The surface covered by this minibinder combined a helix, neighboring strands and short loops of its target, an amino acid-binding protein. Hydrophobic side chains formed a patch there, with arginines around it.

The target sequence was: MGLNVTLLPGRLMICRLGPEAAVPAWSHRGAVQSITRTSDELSIVCAETEVPDDTKAERGWRSFKVEGPLDLSLTGILASLAGPLADARVNIFAISTYDTDYLLVKEDMVVKAAEVLIRSGHRVSGR

The 67-residue starting binder was: SQTEEYILYVIISFFQVARETPSMSKKDGRKKARKHFDEVMKEYKDNPRVRKAARKLYKKLIKKINQ

The predicted pose of the binder on its target:
């Protein structure tokens, strides 16, 4: 299945805070702003910015967006992207929303990721 | 930097054209490649680093089409 995939602008970071932490004001920036709270953690994806010293942050991520909206009844959408990337040994961080999926990759792997996705039959664009 | 971002987008765009051109005649592939190149050069007329990258990518694409 060929999907349209867009590389979103800007660098993102993935942060971990304690499960009862307040959502920080700095998390409200970026092309992707993902806030996930569980009983174990508060997980945040947002634009890179300075964070308090005790905040765990993994920097240098870029996001692909699957253009949608996708029909919730479709199967294998994420797998059709993640599988080829895993076969090429490209690490991903995936975010699923009501409408679609986002795949984050390390910045130095973006060109390789784009090439893998295109070779797998997907259309990739930037901007 | 902003220029580095643009170069990345241009690289990706040429990968996409390179994927599409083998299903075409060589003549049609060259026409598509040239159209894409002209669009990139127009968009980035004031950015010499992007234009340099685009010329390299275009030459590589044309060479592959002509094989």

Every structure and every effect on binding described here was computed, not measured.

The binder's first helix lay across the patch, presenting Leu8, Tyr9, Ile12 and Phe15 alongside the polar Glu5, Gln16, Arg19 and Glu20. Each variant was made from the best binder so far, which we will call the template.

## Variant 1

We begin with Tyr9His and Glu43His. Tyr9 rested against target Leu7, Gly126 and Arg127, while Glu43, on the second helix, had no lasting partner. So, variant versus template: the variant was predicted to bind more weakly. It could not be placed reliably, leaving the cause open.

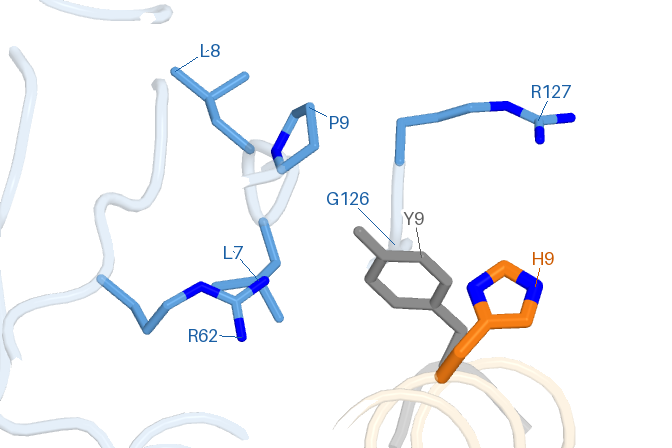
Tyr9His is shown near target Leu7, Gly126 and Arg127, with the old side chain gray, the new one orange and target residues blue. Only one of the repeated predictions is pictured each time, with dashes for its possible hydrogen bonds; the text counts only contacts that most of the models share.

## Variant 2

Arg19Val replaced an arginine that touched target Ile118 and Arg119 and hydrogen-bonded to the latter's backbone. It appeared to improve predicted binding, and this became the template. Val19 kept the Ile118 contact, while binder Phe15 shifted from target Val111 to Ile118 and Arg119. Removing a positive charge beside Arg119 probably helped.

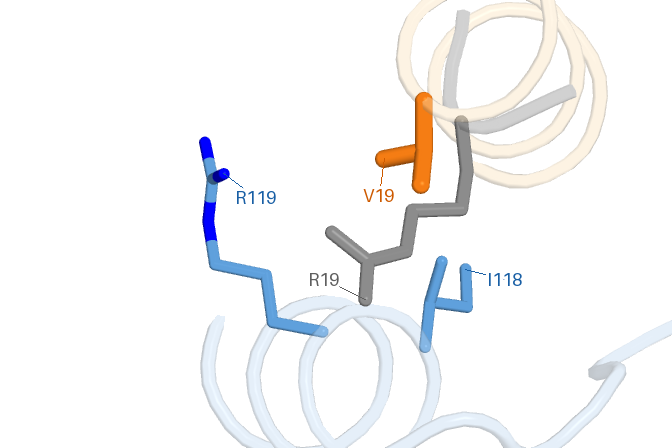
Arg19Val is shown beside target Ile118 and Arg119.

## Variant 3

Val19Lys changed that same residue on target Ile118. The predicted consequence was weakened binding. Lysine still reached Ile118, but binder Phe15 slipped back to target Val111. Like arginine, it may have been a poor neighbor for target Arg119.

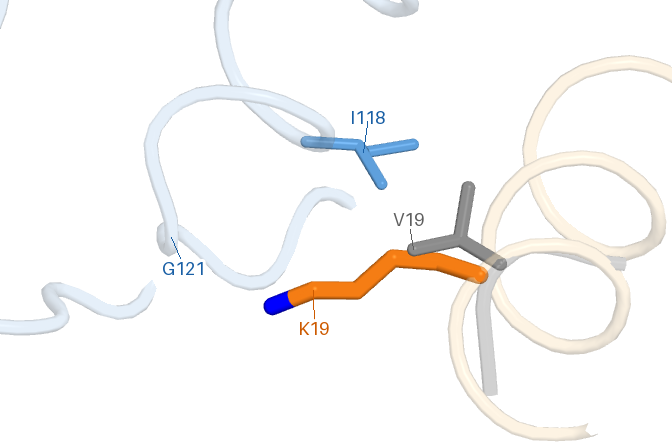
Val19Lys is shown with target Ile118 and Gly121.

## Variant 4

Glu5Gln, Phe15Tyr and Gln16Asn came together. Glu5 bonded to target Arg62 and the Gly10 backbone, and Phe15 lay on target Glu115, Ile118 and Arg119. Gln16 touched target Ile118 and Arg123 and hydrogen-bonded to the Val124 backbone. Against the template, modelled binding was far weaker. No dependable complex emerged, and no single mutation could be blamed.

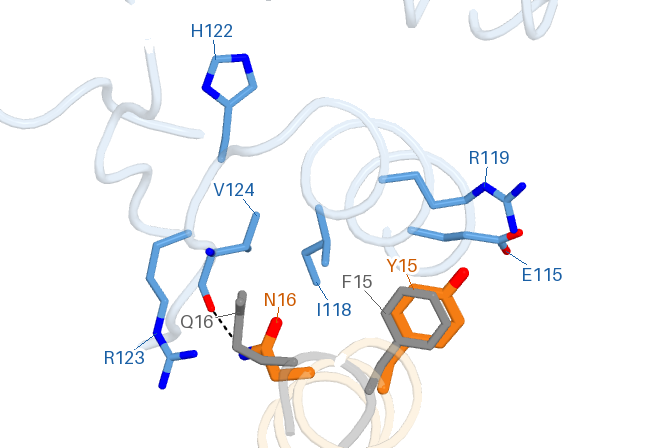
Gln16Asn and Phe15Tyr are shown near target Glu115, Ile118 and Val124.

## Variant 5

Next came Glu5Phe, Tyr9Trp and Ile12Val. On the target, Glu5 paired with Arg62, Tyr9 met Leu7, Gly126 and Arg127, and Ile12 covered Ala114 and Val124. The trio appeared to impair computed binding severely. Its placement was uncertain, though losing the charge that matched Arg62 plausibly contributed.

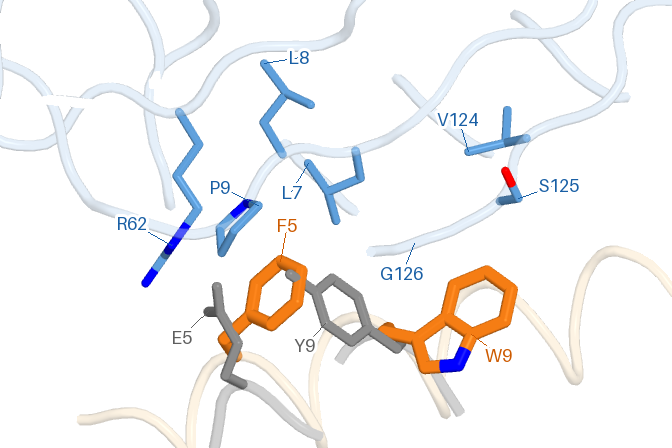
Tyr9Trp and Glu5Phe are shown near target Leu7, Arg62 and Gly126.

## Variant 6

Glu5Pro and Ile12Leu again altered the partners of target Arg62 and of Ala114 and Val124. The consequence was greatly weakened predicted binding, with no trustworthy arrangement. Proline cannot form a salt bridge and may have disturbed the helix, but leucine's different shape could also have mattered.

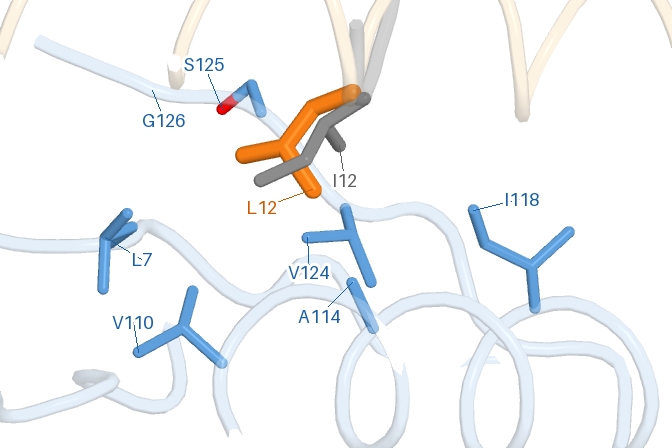
Ile12Leu is shown among target Leu7, Ala114 and Val124.

## Variant 7

Leu8Met changed a residue lying on target Leu7 and Val110, and Pro22Glu changed one without a regular partner. So, this pair versus the template: tighter predicted binding, and both were carried forward. Met8 kept leucine's contacts, Glu22 formed a salt bridge with target Arg119, and binder Val19 also reached that arginine. The charge pair or the removal of a helix proline could explain the gain, although neither mutation was tested alone.

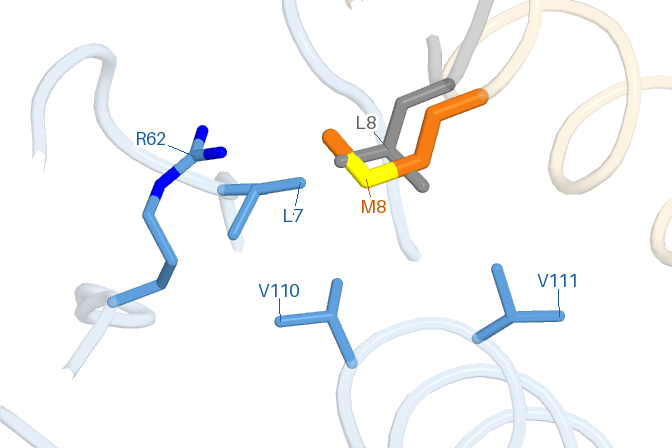
Leu8Met is shown beside target Leu7 and Val110.

## Variant 8

Now consider Tyr9Leu, Gln16Asn and Asp28Glu. Tyr9 touched target Leu7 and Gly126, Gln16 held the target's Val124 backbone, and Asp28, on the second helix, made no persistent contact. These appeared to have essentially no effect on predicted binding, and the template stayed. Leu9 retained only Gly126, while Asn16 kept glutamine's contacts, suggesting that a shorter amide could serve here.

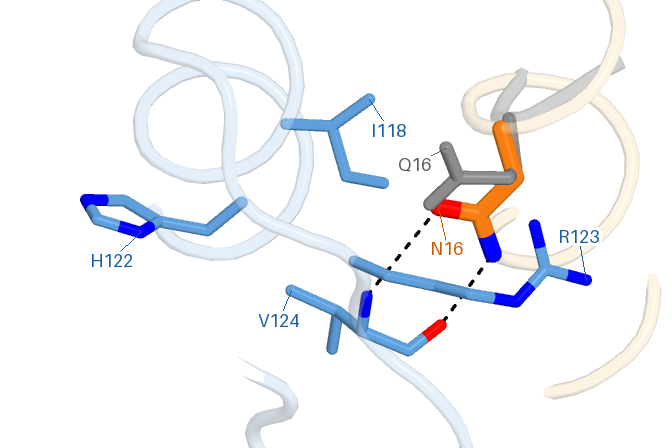
Gln16Asn is shown with target Ile118, Arg123 and Val124.

## Variant 9

Met8Ile, Glu20Asp and Glu43Asp followed. Met8 sat on target Leu7 and Val110, while Glu20 paired with target Arg123 and, in this template, Glu43 with target Arg127. The computed consequence was strengthened binding, making this the template. Asp20 kept its salt bridge, Asp43 lost its own, and Ile8 only grazed the target. Binder Glu5 and Ile11 gained contacts with target Pro9 and Val111, respectively, but these mixed changes did not clearly explain the result.

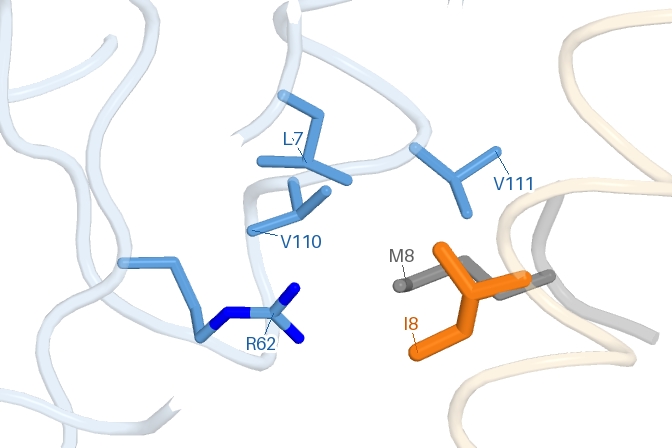
Met8Ile is shown near target Leu7, Arg62, Val110 and Val111.

## Variant 10

Phe15Trp enlarged the ring resting on target Glu115, Ile118 and Arg119. Compared with the template, this variant was expected to bind far more weakly. It found no convincing position, perhaps because the indole was too bulky against the target helix.

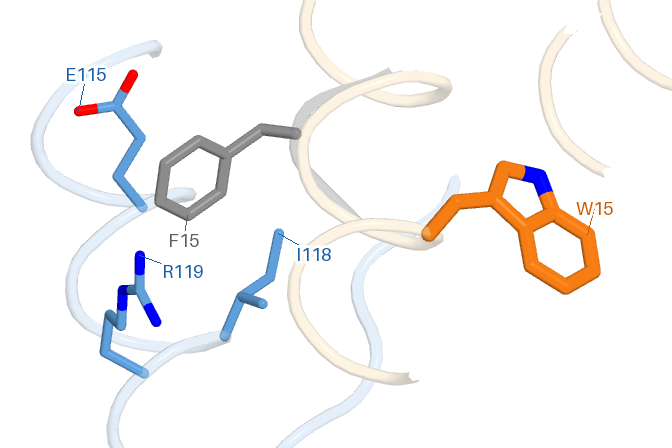
Phe15Trp is overlaid on the template's pose beside target Glu115, Ile118 and Arg119.

## Variant 11

Glu5His and Phe15Leu replaced the acid at target Pro9 and Arg62 and the ring on the target helix. They appeared to impair modelled binding. His5 merely brushed target Arg62 and Glu107, Leu15 kept only target Glu115, and binder Tyr9 lost a hydrogen bond to the target's Leu7 backbone. Both the missing salt bridge and the reduced packing may have counted.

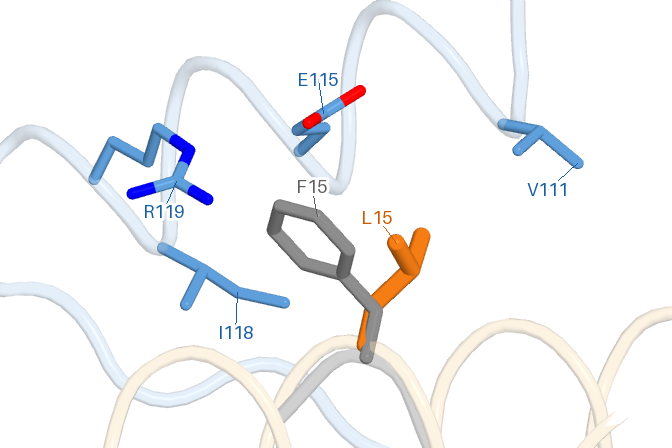
Phe15Leu is shown with target Val111, Glu115, Ile118 and Arg119.

## Variant 12

Tyr9Glu came with Gln16Tyr. Both original residues hydrogen-bonded to target backbone, Tyr9 at Leu7 and Gln16 at Val124. The predicted consequence was much weaker binding. Without a reliable structure, we can only suspect that charge by Leu7, bulk by Val124, or both fitted poorly.

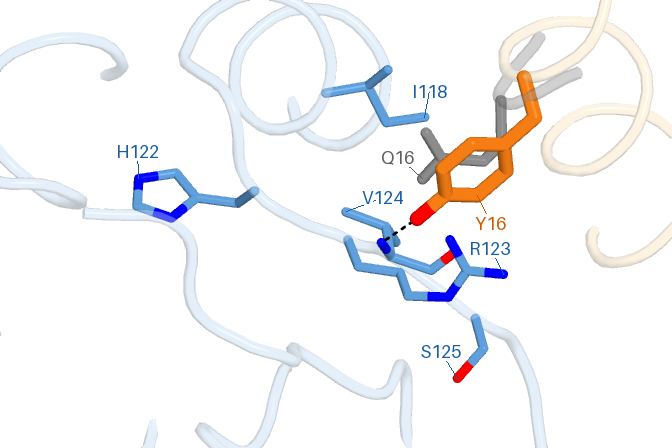
Gln16Tyr is shown near target Ile118, Arg123 and Val124.

## Variant 13

Gln16Phe changed only the amide at target Ile118, Arg123 and Val124. So, phenylalanine versus the template's glutamine: far weaker predicted binding. The geometry was unresolved, but a phenyl ring cannot supply the hydrogen bond to Val124, a likely cost.

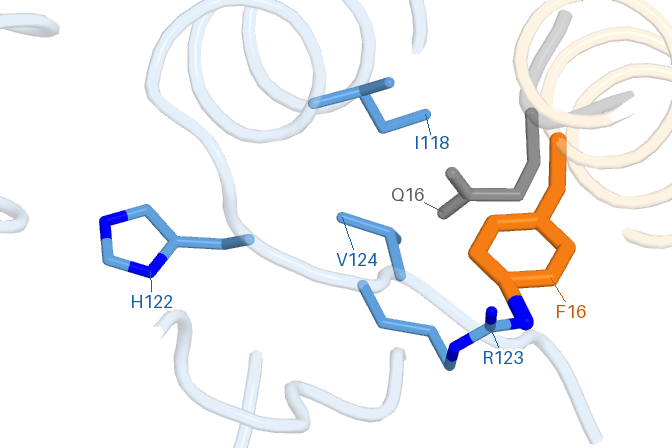
Gln16Phe is shown beside target Ile118, Arg123 and Val124.

## Variant 14

Gln16Tyr, now alone, replaced the same partner of target Val124. It appeared to impair computed binding sharply, and no settled complex emerged. Tyrosine's hydroxyl apparently could not substitute for the amide, perhaps because the ring crowded the target strand.

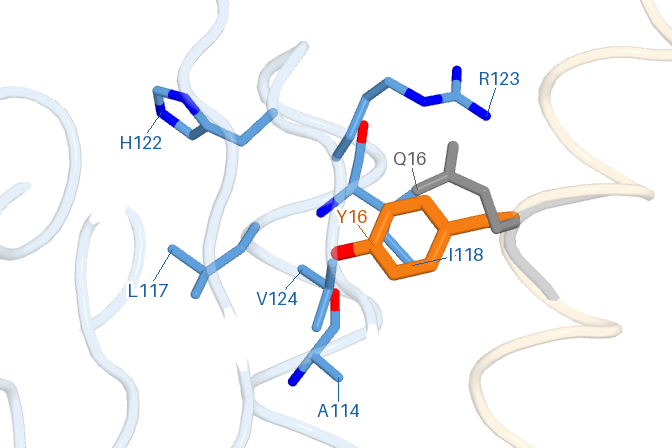
Gln16Tyr is overlaid on the template's pose near target Ala114, Ile118 and Val124.

## Variant 15

Tyr6Phe accompanied Phe15His. Tyr6 had no stable contact, whereas Phe15 spanned target Glu115, Ile118 and Arg119. The modelled consequence was greatly weakened binding. Phe6 remained unengaged, His15 lost Arg119, and the binder also lost its contact with target Pro9 and its hydrogen bond to Leu7. The smaller, more polar histidine was the likelier cause, though it was not isolated.

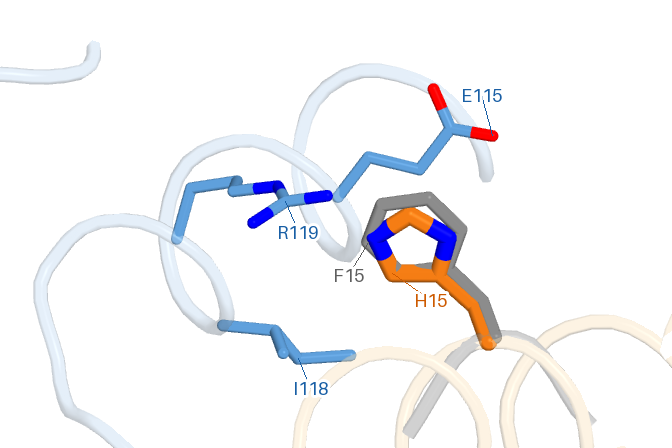
Phe15His is shown with target Glu115, Ile118 and Arg119.

## Variant 16

Glu5Leu, Phe15Leu and Val19Ala altered the partner of target Pro9 and Arg62 and two residues covering target Ile118 and Arg119. Set against the template, the variant was predicted to bind far less tightly. Leu5 disengaged, Leu15 kept only target Glu115, Ala19 scarcely reached Ile118, and binder Glu22 lost its salt bridge. Losses along the helix probably added up.

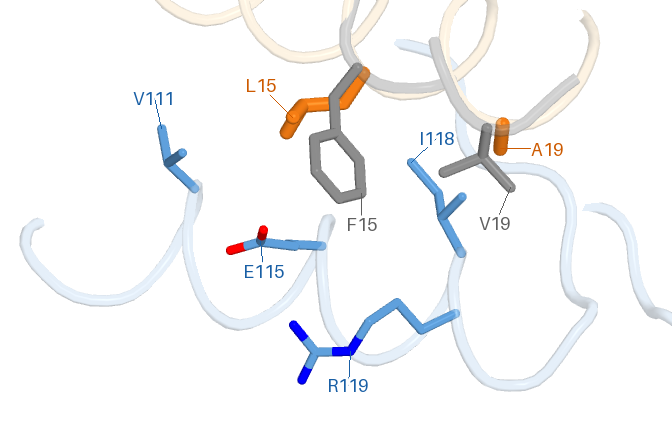
Phe15Leu and Val19Ala are shown near target Glu115, Ile118 and Arg119.

## Variant 17

Glu5Lys reversed the charge facing target Pro9 and Arg62. It appeared to impair predicted binding greatly. Lys5 made no sustained contact, and binder Tyr9 lost its hydrogen bond to target Leu7. Attraction to Arg62 had presumably become repulsion.

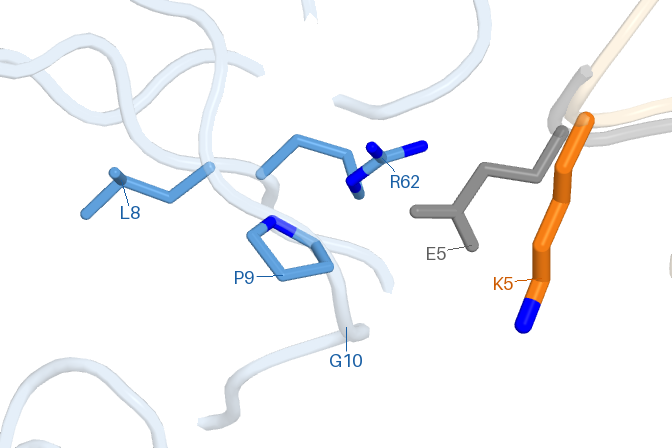
Glu5Lys is shown near target Pro9, Gly10 and Arg62.

## The overall picture

The best design was variant 9, predicted to bind far better than the start, with a confidently modelled interface. It carried Leu8Ile, Arg19Val, Glu20Asp, Pro22Glu and Glu43Asp.

Its sequence was: SQTEEYIIYVIISFFQVAVDTESMSKKDGRKKARKHFDEVMKDYKDNPRVRKAARKLYKKLIKKINQ

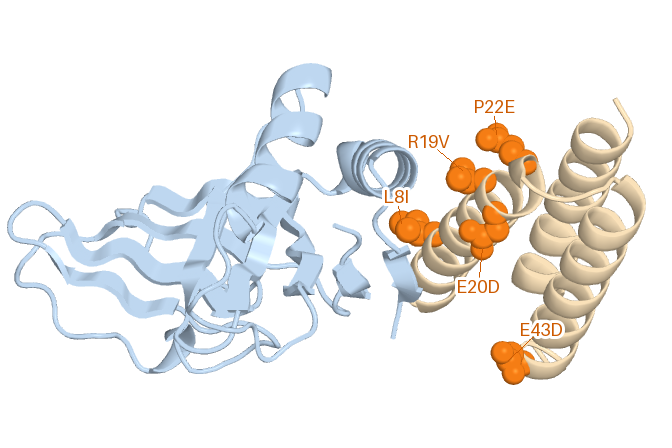
The final complex is shown with the target pale blue, the binder pale orange and side chains that differ from the start as orange spheres.

What, then, did this target want? The predictions favored a helix with a hydrophobic center and acids facing the surrounding arginines: binder Glu5 at target Arg62, Asp20 at Arg123, and Glu22 at Arg119. In the center, they favored phenylalanine at binder position 15 and a compact, uncharged valine at 19, both on target Ile118 and Arg119. Binder Ile11 and Ile12 covered target Val111, Ala114 and Val124, while Tyr9 and Gln16 hydrogen-bonded to target backbone, although leucine at 9 and asparagine at 16 were tolerated in one combination.

The predictions disfavored positive charge at binder positions 5 and 19, aromatic rings in place of the amide at 16, and tryptophan at 15. Every other replacement of Glu5 or Phe15 also lost ground, though always alongside other mutations.